# Computational notebook: redesigning a small binder against an FMN-binding protein

## Target, site and starting point

The target is an FMN-binding protein from a Deltaproteobacteria bacterium; the sequence shown may be only one domain of it.

Target sequence: MRTLQAAALLVVAAPAFADQLFLRESEVPRALFGDHVTSVRKTLELSPPEIAELSKVLERKIEIRNYPYLEVHAEGAEKPVLGQIFLMDVIGQSLPITFAVGVKPDGTLQDIQVMVYREPHGDEIREKRFRAQFAGKKLQDPLVVGKDIDAISGATISSTSAAYAARKGLALADLLQRRMAGKR

The binder is a single chain of 70 residues, with several strands and a helix facing the target.

Starting design: MEILEASKPQQVEPNFVEYYRIVRINGKKYLMREFLYEKNGKRKRYLSFEPLDEEDLEEYKEVIKEENKQ

This is the structural model for those sequences.
Amino acid sequence: MRTLQAAALLVVAAPAFADQLFLRESEVPRALFGDHVTSVRKTLELSPPEIAELSKVLERKIEIRNYPYLEVHAEGAEKPVLGQIFLMDVIGQSLPITFAVGVKPDGTLQDIQVMVYREPHGDEIREKRFRAQFAGKKLQDPLVVGKDIDAISGATISSTSAAYAARKGLALADLLQRRMAGKR
Amino acid sequence: MEILEASKPQQVEPNFVEYYRIVRINGKKYLMREFLYEKNGKRKRYLSFEPLDEEDLEEYKEVIKEENKQ
């Protein structure tokens, strides 16, 4: 009589992901600034006074000093700087949303796009009609849903997250640009 | 799941921390973000996986190395 021997087969299944990857980091510069650009990844390291200023602007206690960004250049012989893109995660209704926030050298917002959306609803903030509200905004603007930003119906919380991301990106860009001017 | 690279914890904002890891699952490489945060008075943990192509893979290896310096 034979004893049945079962070989232990360890099968590691691929993870099931609900997350929607809309933009890889390598795609972000072209998505925000157009097809004829290059970029360099840099880090903005804030001083203690700059962290305190950022915390005041965002009305939150900020402790992180290092903020990655992409410096975007036009193609061509002179390769002028077109702006910076700040990458950030902001909590939405329940899960974080990954944003890319582009700011021009004059301190105005170029564009805001979702890189990763992790919830079943509220990704309508990717639509051009919503994003267009942010173009040209400055740090001095309210950037508040219900004031200068209209939410998308059914996506109020993600609309609020986008407005916060825009404010944070503009604030970081302002600190970066003043730092460069203050070095004189 | 095999962890190839791991960052130190990164404070994103109050009560919001994330870790970056490069992981291998069934021969494919992913950026794994581990989010630890508070929402509506409750602690939450979420694992987010993004497939990495060659360009992003090399970029995030450098990111993690730089994050771990300090």

The target site mixes surface types. Its greasy patches include Val12, Ala13, Ala16 and Phe17 on a helix, Ile91 and Pro96 on strands, and Ile62 and Ile64 in a loop. Around them lie basic residues (Arg24, Arg41, Arg60, Lys61, Arg118, Lys168) and acidic ones (Asp19, Glu25, Asp89). A binder side chain can therefore meet oil, positive charge and negative charge within a short distance.

Structures and outcomes here are all computed: they reflect how good the interface is predicted to be, and no experiment stands behind them. Each variant below is compared with the working design, the best one so far at that point.

## p.Glu13Trp/p.Glu55Thr

Glu13, on the binder's strand 2, forms salt bridges with target Arg60 and Lys168 and both hydrogen-bonds to and packs against Tyr164. Glu55, on helix 1, rests against target Ser26. The variant is predicted to strongly destabilize the complex, and the working design stays unchanged. The model settles on no reliable placement, so new contacts cannot be read. A likely factor is that neutral, bulky tryptophan cannot replace an acid between two basic residues, though the pair is not separated.

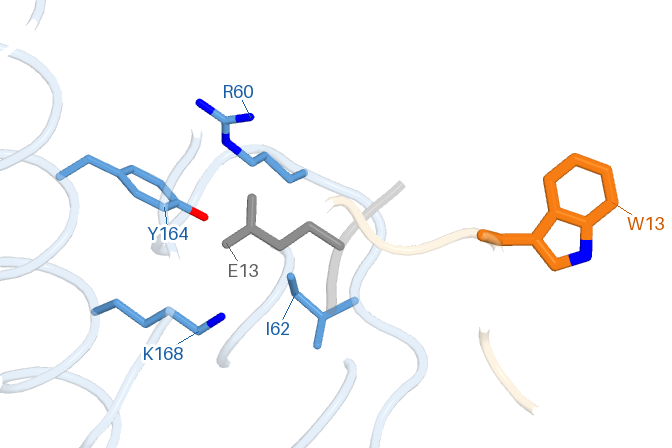
Close-up of p.Glu13Trp laid onto the earlier design's pose, with the old side chain gray, the new one orange and target Arg60, Ile62, Tyr164 and Lys168 blue. Each close-up shows one of several predicted models, with close polar atoms joined by dashes; the discussion ignores those that don't recur across predictions.

## p.Ile25Leu/p.Phe35Ile

Ile25, on strand 3, only grazes target Val12. Phe35, on strand 4, lies against target Asp89, Pro96 and Arg118. This variant comes out far behind in the prediction and is not kept. Its binding pose is too uncertain to interpret. Isoleucine is greasy but lacks phenylalanine's flat aromatic ring, which may matter beside Pro96 and Arg118; the milder change at 25 cannot be excluded as a contributor.

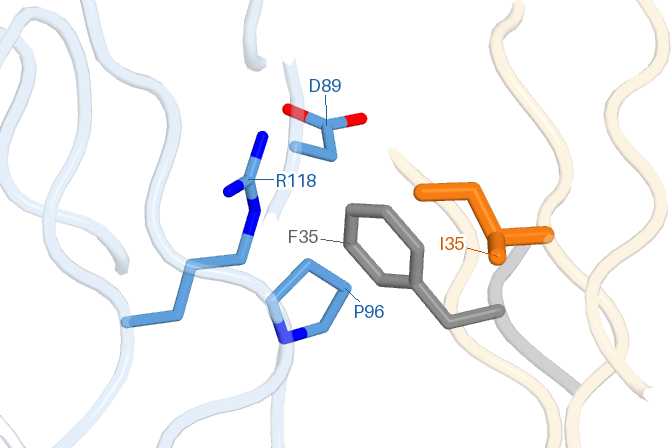
Close-up of p.Phe35Ile with target Asp89, Pro96 and Arg118.

## p.Tyr30Gly/p.Phe35Arg

Both residues sit on strand 4. Tyr30 has no lasting contact with the target, while Phe35 covers Asp89, Pro96 and Arg118. The double substitution is predicted to be strongly deleterious, so the working design remains the starting one. Again no dependable pose emerges. Arginine could in principle attract Asp89, but it would also bring positive charge towards Arg118, a plausible reason for the loss. Glycine at 30 may add to it by loosening the strand.

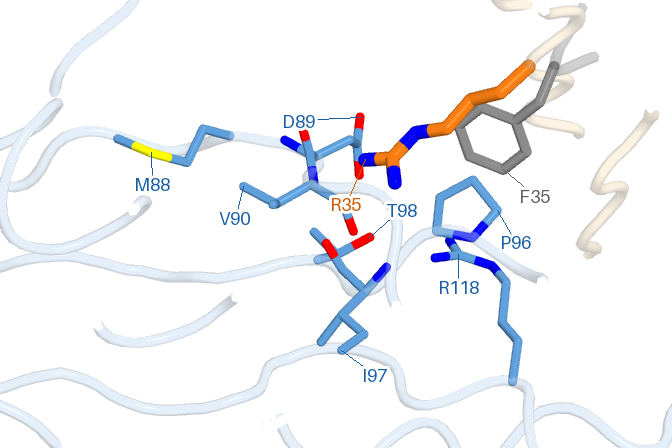
Close-up of p.Phe35Arg laid onto the earlier design's pose, with target Met88, Asp89, Val90, Pro96, Ile97, Thr98 and Arg118.

## p.Val12Asn/p.Phe16Leu

Val12, on strand 2, lightly brushes target Ile64, Asp89 and Lys168. Phe16, on strand 3, packs against Asp89, Ile91 and Pro96. Together the substitutions are predicted to stabilize the complex, and both are carried forward. The binder shifts: Asn12 packs on Pro68 and its backbone hydrogen-bonds to Lys168, Leu16 keeps only Asp89, and the binder's Pro14 now reaches Ile62 and Ile64. Lys44 gives up its hydrogen bond to Ser94. The smaller leucine may allow this closer fit around position 12, but the two effects are not isolated.

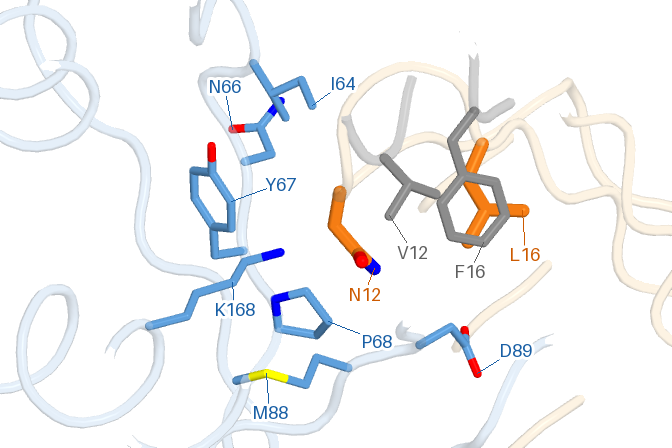
Close-up of p.Val12Asn/p.Phe16Leu with target Ile64, Asn66, Tyr67, Pro68, Met88, Asp89 and Lys168.

## p.Pro14Arg/p.Asp53Arg

Pro14, in a loop, packs against target Ile62 and Ile64. Asp53, in another loop, just reaches Arg24 and Ser26. The variant falls far behind in the prediction and is dropped. Arg14 now sits near Lys61, and Arg53 near Arg24, so both place positive beside positive. Arg53 does gain a salt bridge with Glu27 and a hydrogen bond to Ser26, but Asn12 loses its contacts with Pro68 and Lys168. Charge repulsion is the simplest explanation, with the share of each arginine unknown.

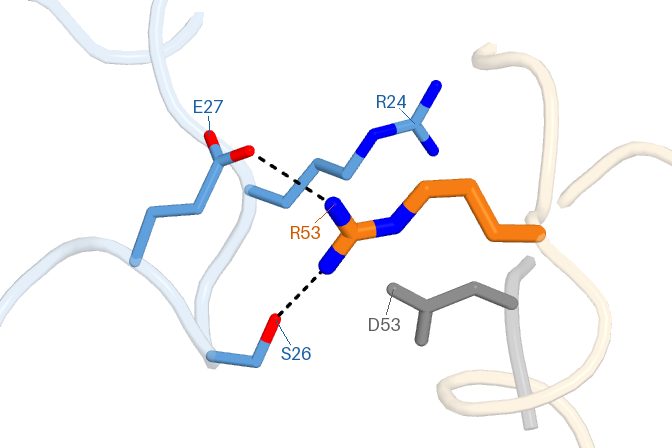
Close-up of p.Asp53Arg with target Arg24, Ser26 and Glu27.

## p.Arg33Ser/p.Asp56Leu

Arg33, on strand 4, lies close to target Arg118, a pairing of like charges. Asp56, on helix 1, hydrogen-bonds to both the side chain and the backbone of target Ser26. The pair is predicted to be strongly deleterious, and the working design is unchanged. The modelled placement is unreliable. Leucine cannot make Asp56's hydrogen bonds, which is one probable cause; whether losing Arg33 also hurts remains open.

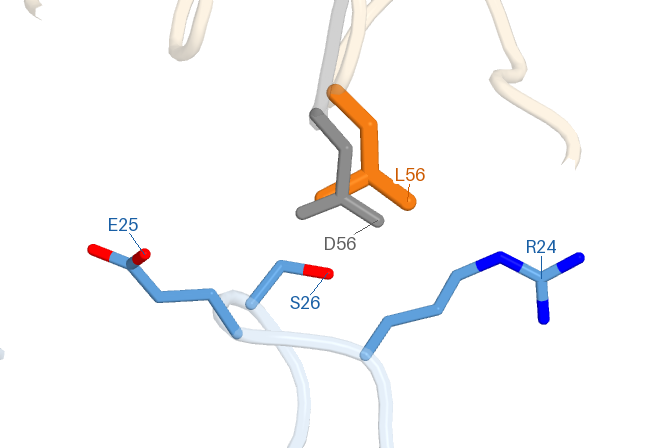
Close-up of p.Asp56Leu laid onto the earlier design's pose, with target Arg24, Glu25 and Ser26.

## p.Ser48Leu/p.Asp53Gly

Ser48, on strand 5, hydrogen-bonds to target Asp19 and Arg118 and packs on the latter. Asp53 makes only marginal contact with Arg24 and Ser26. The prediction puts this variant far behind, and neither substitution is kept. No trustworthy pose is found. Leucine offers no polar group to two charged neighbours, so position 48 is a reasonable suspect, pending any separate look at Gly53.

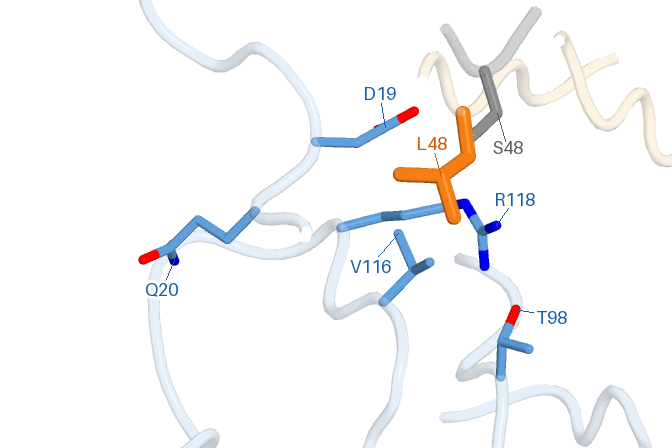
Close-up of p.Ser48Leu laid onto the earlier design's pose, with target Asp19, Gln20, Thr98, Val116 and Arg118.

## p.Asn12Val/p.Glu67Leu

Asn12 packs on target Pro68, and its backbone hydrogen-bonds to Lys168. Glu67, on helix 1, makes no steady contact. The variant comes out ahead in the prediction, so Val12 and Leu67 join Leu16 in the working design. Val12 keeps the backbone bond but leaves Pro68. As the pose shifts, the binder's Leu36 meets target Leu4 and Gln70 meets Asn66, while Pro14 loses Ile64. These exchanges do not clearly explain the gain, and Leu67 still touches nothing on the target.

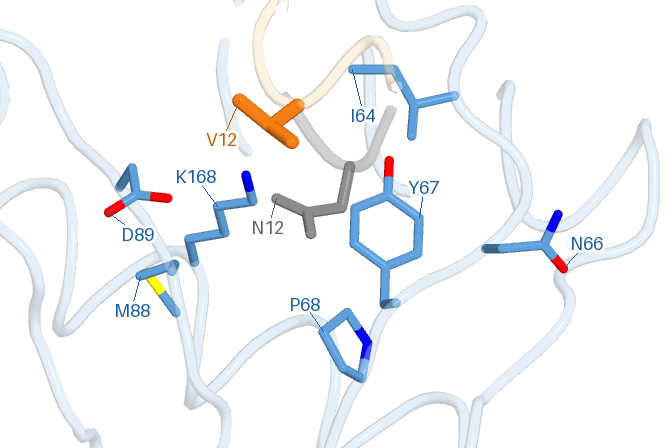
Close-up of p.Asn12Val with target Ile64, Asn66, Tyr67, Pro68, Met88, Asp89 and Lys168.

## p.Arg43Asn/p.Asp53Gly

Arg43, on strand 5, has no steady target contact, and Asp53 barely meets Arg24. The pair is predicted to be neutral and is not adopted. Neither new residue holds the target. Elsewhere Glu50 swaps its salt bridge with Arg118 for packing on Leu21, and Leu36 leaves Leu4. Little contact was at stake at either position, which fits the result. Since Gly53 is tolerated here, Leu48 becomes the likelier culprit in the earlier pairing.

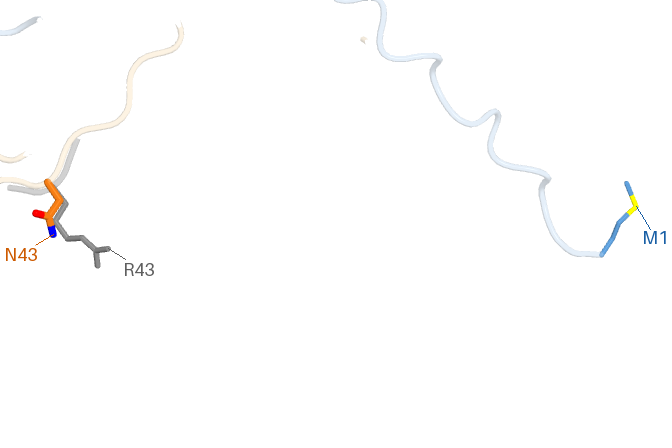
Close-up of p.Arg43Asn with target Met1.

## p.Tyr19Phe/p.Glu59Tyr

Tyr19, on strand 3, scarcely meets target Leu4. Glu59, on helix 1, sits near target Glu25, acid facing acid. This variant is predicted to stabilize the complex, and both substitutions enter the working design. Tyr59 hydrogen-bonds to Glu25 and Arg41 and packs on both, whereas Phe19 makes no steady contact. Glu50 moves from Arg118 to Leu21, and Leu36 loses Leu4. Replacing a repelling charge with a neutral, polar ring probably helps, although Phe19's share is untested.

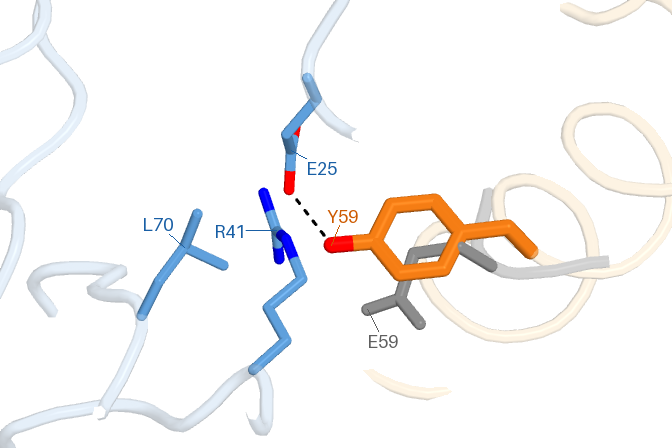
Close-up of p.Glu59Tyr with target Glu25, Arg41 and Leu70.

## p.Tyr37Phe/p.Arg45Gln

Tyr37, on strand 4, packs on target Ile91, Ser94, Leu95 and Pro96, and its side chain hydrogen-bonds to the backbone of Ser94. Arg45, on strand 5, touches nothing steadily. The change is predicted to be neutral, so the working design stands. Phe37 retains all the packing but not the hydrogen bond; Leu16 gains Pro96, and Lys44 loses its bond to Ser94. The aromatic surface seems to do most of the work here.

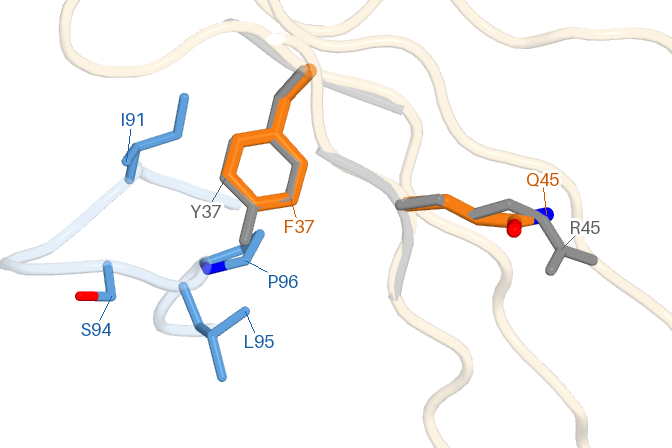
Close-up of p.Tyr37Phe/p.Arg45Gln with target Ile91, Ser94, Leu95 and Pro96.

## p.Glu18Val/p.Tyr59Glu

Glu18, on strand 3, lies near target Asp89, its like in charge. Tyr59 hydrogen-bonds to and packs on Glu25 and Arg41. The prediction shows no real difference, and neither substitution is kept. Val18 hardly meets Asp89, and Glu59 only skims Ser26. Arg33 loses its salt bridge with Asp89, while Asp56 gains a hydrogen bond to Ser26. Relief of repulsion at 18 may offset the loss at 59, or Tyr59 may matter less than its contacts suggest.

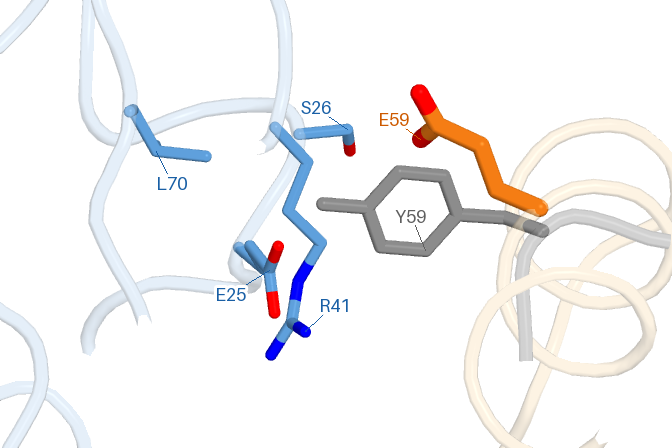
Close-up of p.Tyr59Glu with target Glu25, Ser26, Arg41 and Leu70.

## p.Glu13Gln/p.Tyr59Trp

Glu13 still bridges Arg60 and Lys168 and engages Tyr164, and Tyr59 holds Glu25 and Arg41. The variant is predicted to strongly destabilize the complex and is rejected. Trp59 actually spreads over more of the target: Glu25, Arg41, Pro68, Tyr69, Leu70 and Leu87. But the pose shifts, Gln13 turns to Ile91, and Val12 loses its backbone bond to Lys168. Neutral glutamine cannot form the salt bridges, a likely cost that the wider packing does not repay.

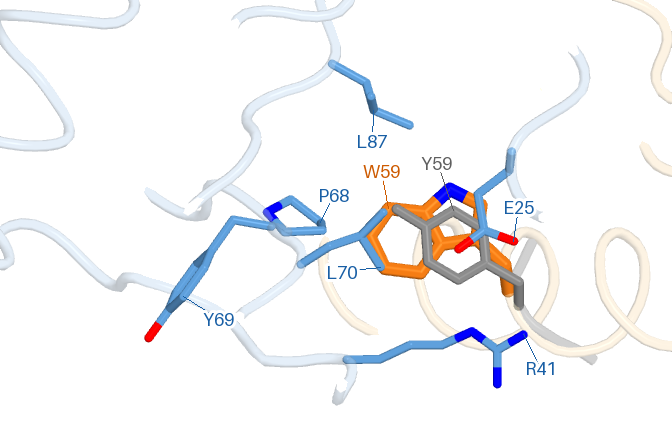
Close-up of p.Tyr59Trp, the old binder laid onto the new pose, with target Glu25, Arg41, Pro68, Tyr69, Leu70 and Leu87.

## p.Glu13Asp/p.Glu50Gln

Here Glu13 has the same three partners, and Glu50, on strand 5, packs on target Leu21. The variant comes out behind in the prediction, though not drastically, and is set aside. Asp13 keeps the salt bridge with Arg60 and the hydrogen bond to Tyr164 but loses Lys168. Gln50 still packs on Leu21. Aspartate carries the right charge on a shorter side chain, which plausibly explains the partial loss.

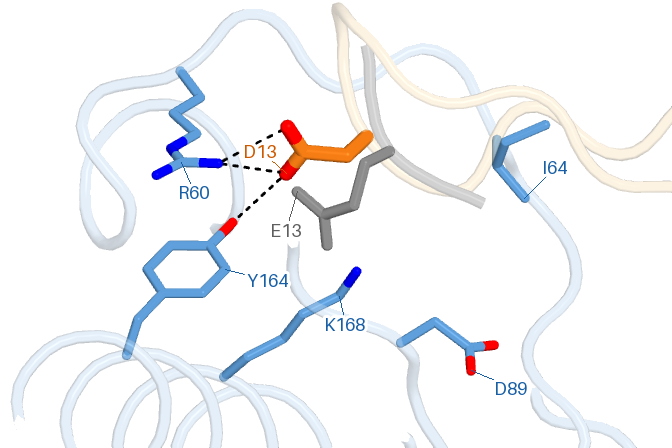
Close-up of p.Glu13Asp with target Arg60, Ile64, Asp89, Tyr164 and Lys168.

## p.Ile25Met/p.Pro51Leu

Ile25 makes slight contact with target Ala13, and Pro51, on strand 5, with Leu21. Predicted binding is essentially unchanged, and the working design is retained. Met25 has no steady contact, and Leu51 brushes Arg24 instead. Both positions appear to sit at the margin of the interface, where one greasy residue can stand in for another.

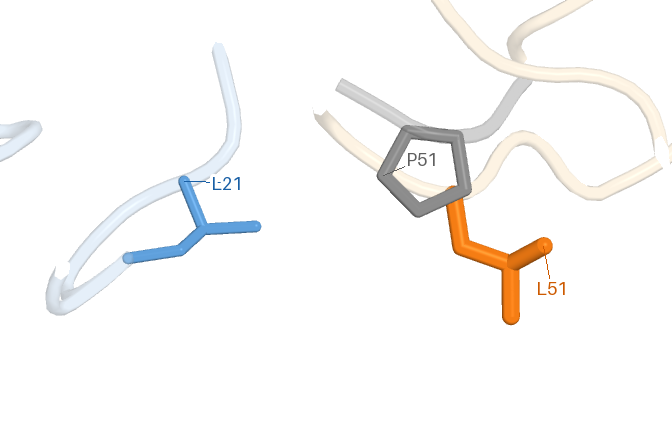
Close-up of p.Pro51Leu with target Leu21.

## p.Lys39Leu/p.Glu55Ser

Lys39, on strand 4, packs on target Ile91, and its side chain hydrogen-bonds to the backbone of Gly92. Glu55 has no steady contact in this pose. The pair is predicted to be neutral and is not carried forward. Leu39 packs on Ile91 and Ser94, while Lys44 loses its hydrogen bond to Ser94. Added greasy contact may compensate for the lost polar ones.

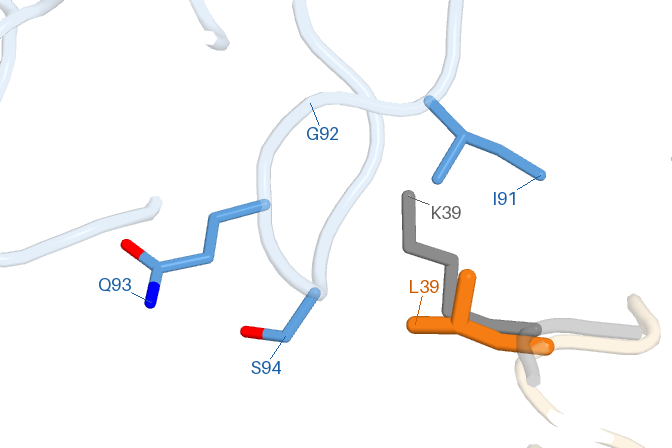
Close-up of p.Lys39Leu with target Ile91, Gly92, Gln93 and Ser94.

## p.Val12Pro/p.Ser48Asp

Val12 contributes its backbone hydrogen bond to Lys168, and Ser48 hydrogen-bonds to Asp19 and Arg118. The variant is predicted to be strongly deleterious, leaving the working design as it was. No firm pose is available. Proline's rigid ring suits a strand poorly, and Asp48 would set a negative charge beside Asp19; either could be responsible.

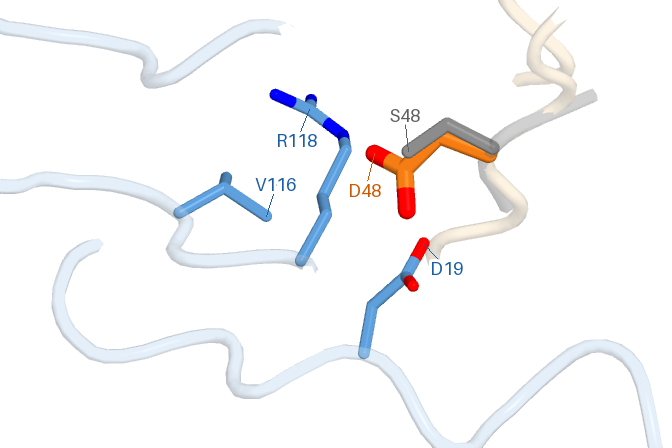
Close-up of p.Ser48Asp laid onto the earlier design's pose, with target Asp19, Val116 and Arg118.

## The best design

The overall best is the working design established by p.Tyr19Phe/p.Glu59Tyr. It differs from the start by p.Phe16Leu, p.Tyr19Phe, p.Glu59Tyr and p.Glu67Leu, with position 12 back to valine, and is predicted to bind far better than the start.

Best design: MEILEASKPQQVEPNLVEFYRIVRINGKKYLMREFLYEKNGKRKRYLSFEPLDEEDLEYYKEVIKELNKQ

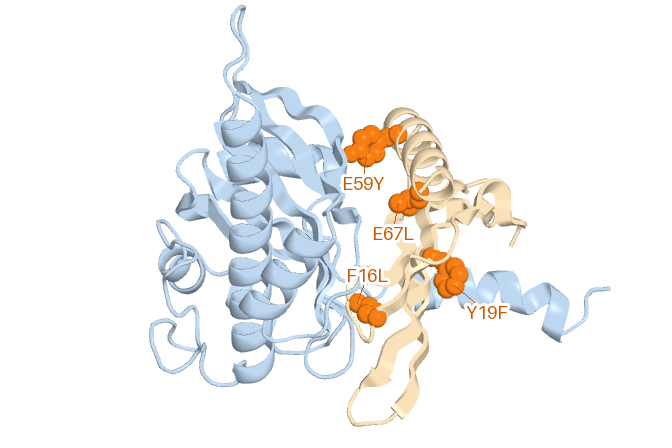
The whole complex, target pale blue and binder pale orange, with the side chains that differ from the start as orange spheres.

## What this target favors in a binder

The predictions favor a long acidic side chain at binder position 13, facing Arg60, Lys168 and Tyr164. Tryptophan and glutamine there accompany large losses, and the shorter aspartate a smaller one. Each had a partner substitution, but the trend is consistent.

On strand 4, an aromatic residue looks important at 35, against Asp89, Pro96 and Arg118; isoleucine and arginine both appear in strongly disfavored pairs. Position 37 also suits an aromatic ring over Ile91 and Pro96, with tyrosine's hydroxyl apparently dispensable. At 39, packing on Ile91 can come from lysine or leucine.

Position 48 seems to want a small, polar, uncharged residue between Asp19 and Arg118, since the leucine and aspartate pairs both fare badly. At 12, valine and asparagine are each compatible with a good interface, while proline is suspect. Leucine at 16 belongs to a favorable pair, but its own share is unknown.

On the helix, tyrosine at 59 fits Glu25 and Arg41 well, yet glutamate returned there without a net penalty when Glu18 also changed, so its value stays uncertain. Asp56 is probably worth keeping for its polar contacts near Ser26 and Arg24.

What to avoid follows from the target's charges: added positive charge near Lys61 and Arg24, or acid near Asp19. Broader contact alone is no guarantee either, as the tryptophan at 59 shows in its pairing with Gln13. Positions with little contact, such as 25, 43, 45 and 51, tolerate the changes tried and are less promising places to seek large gains.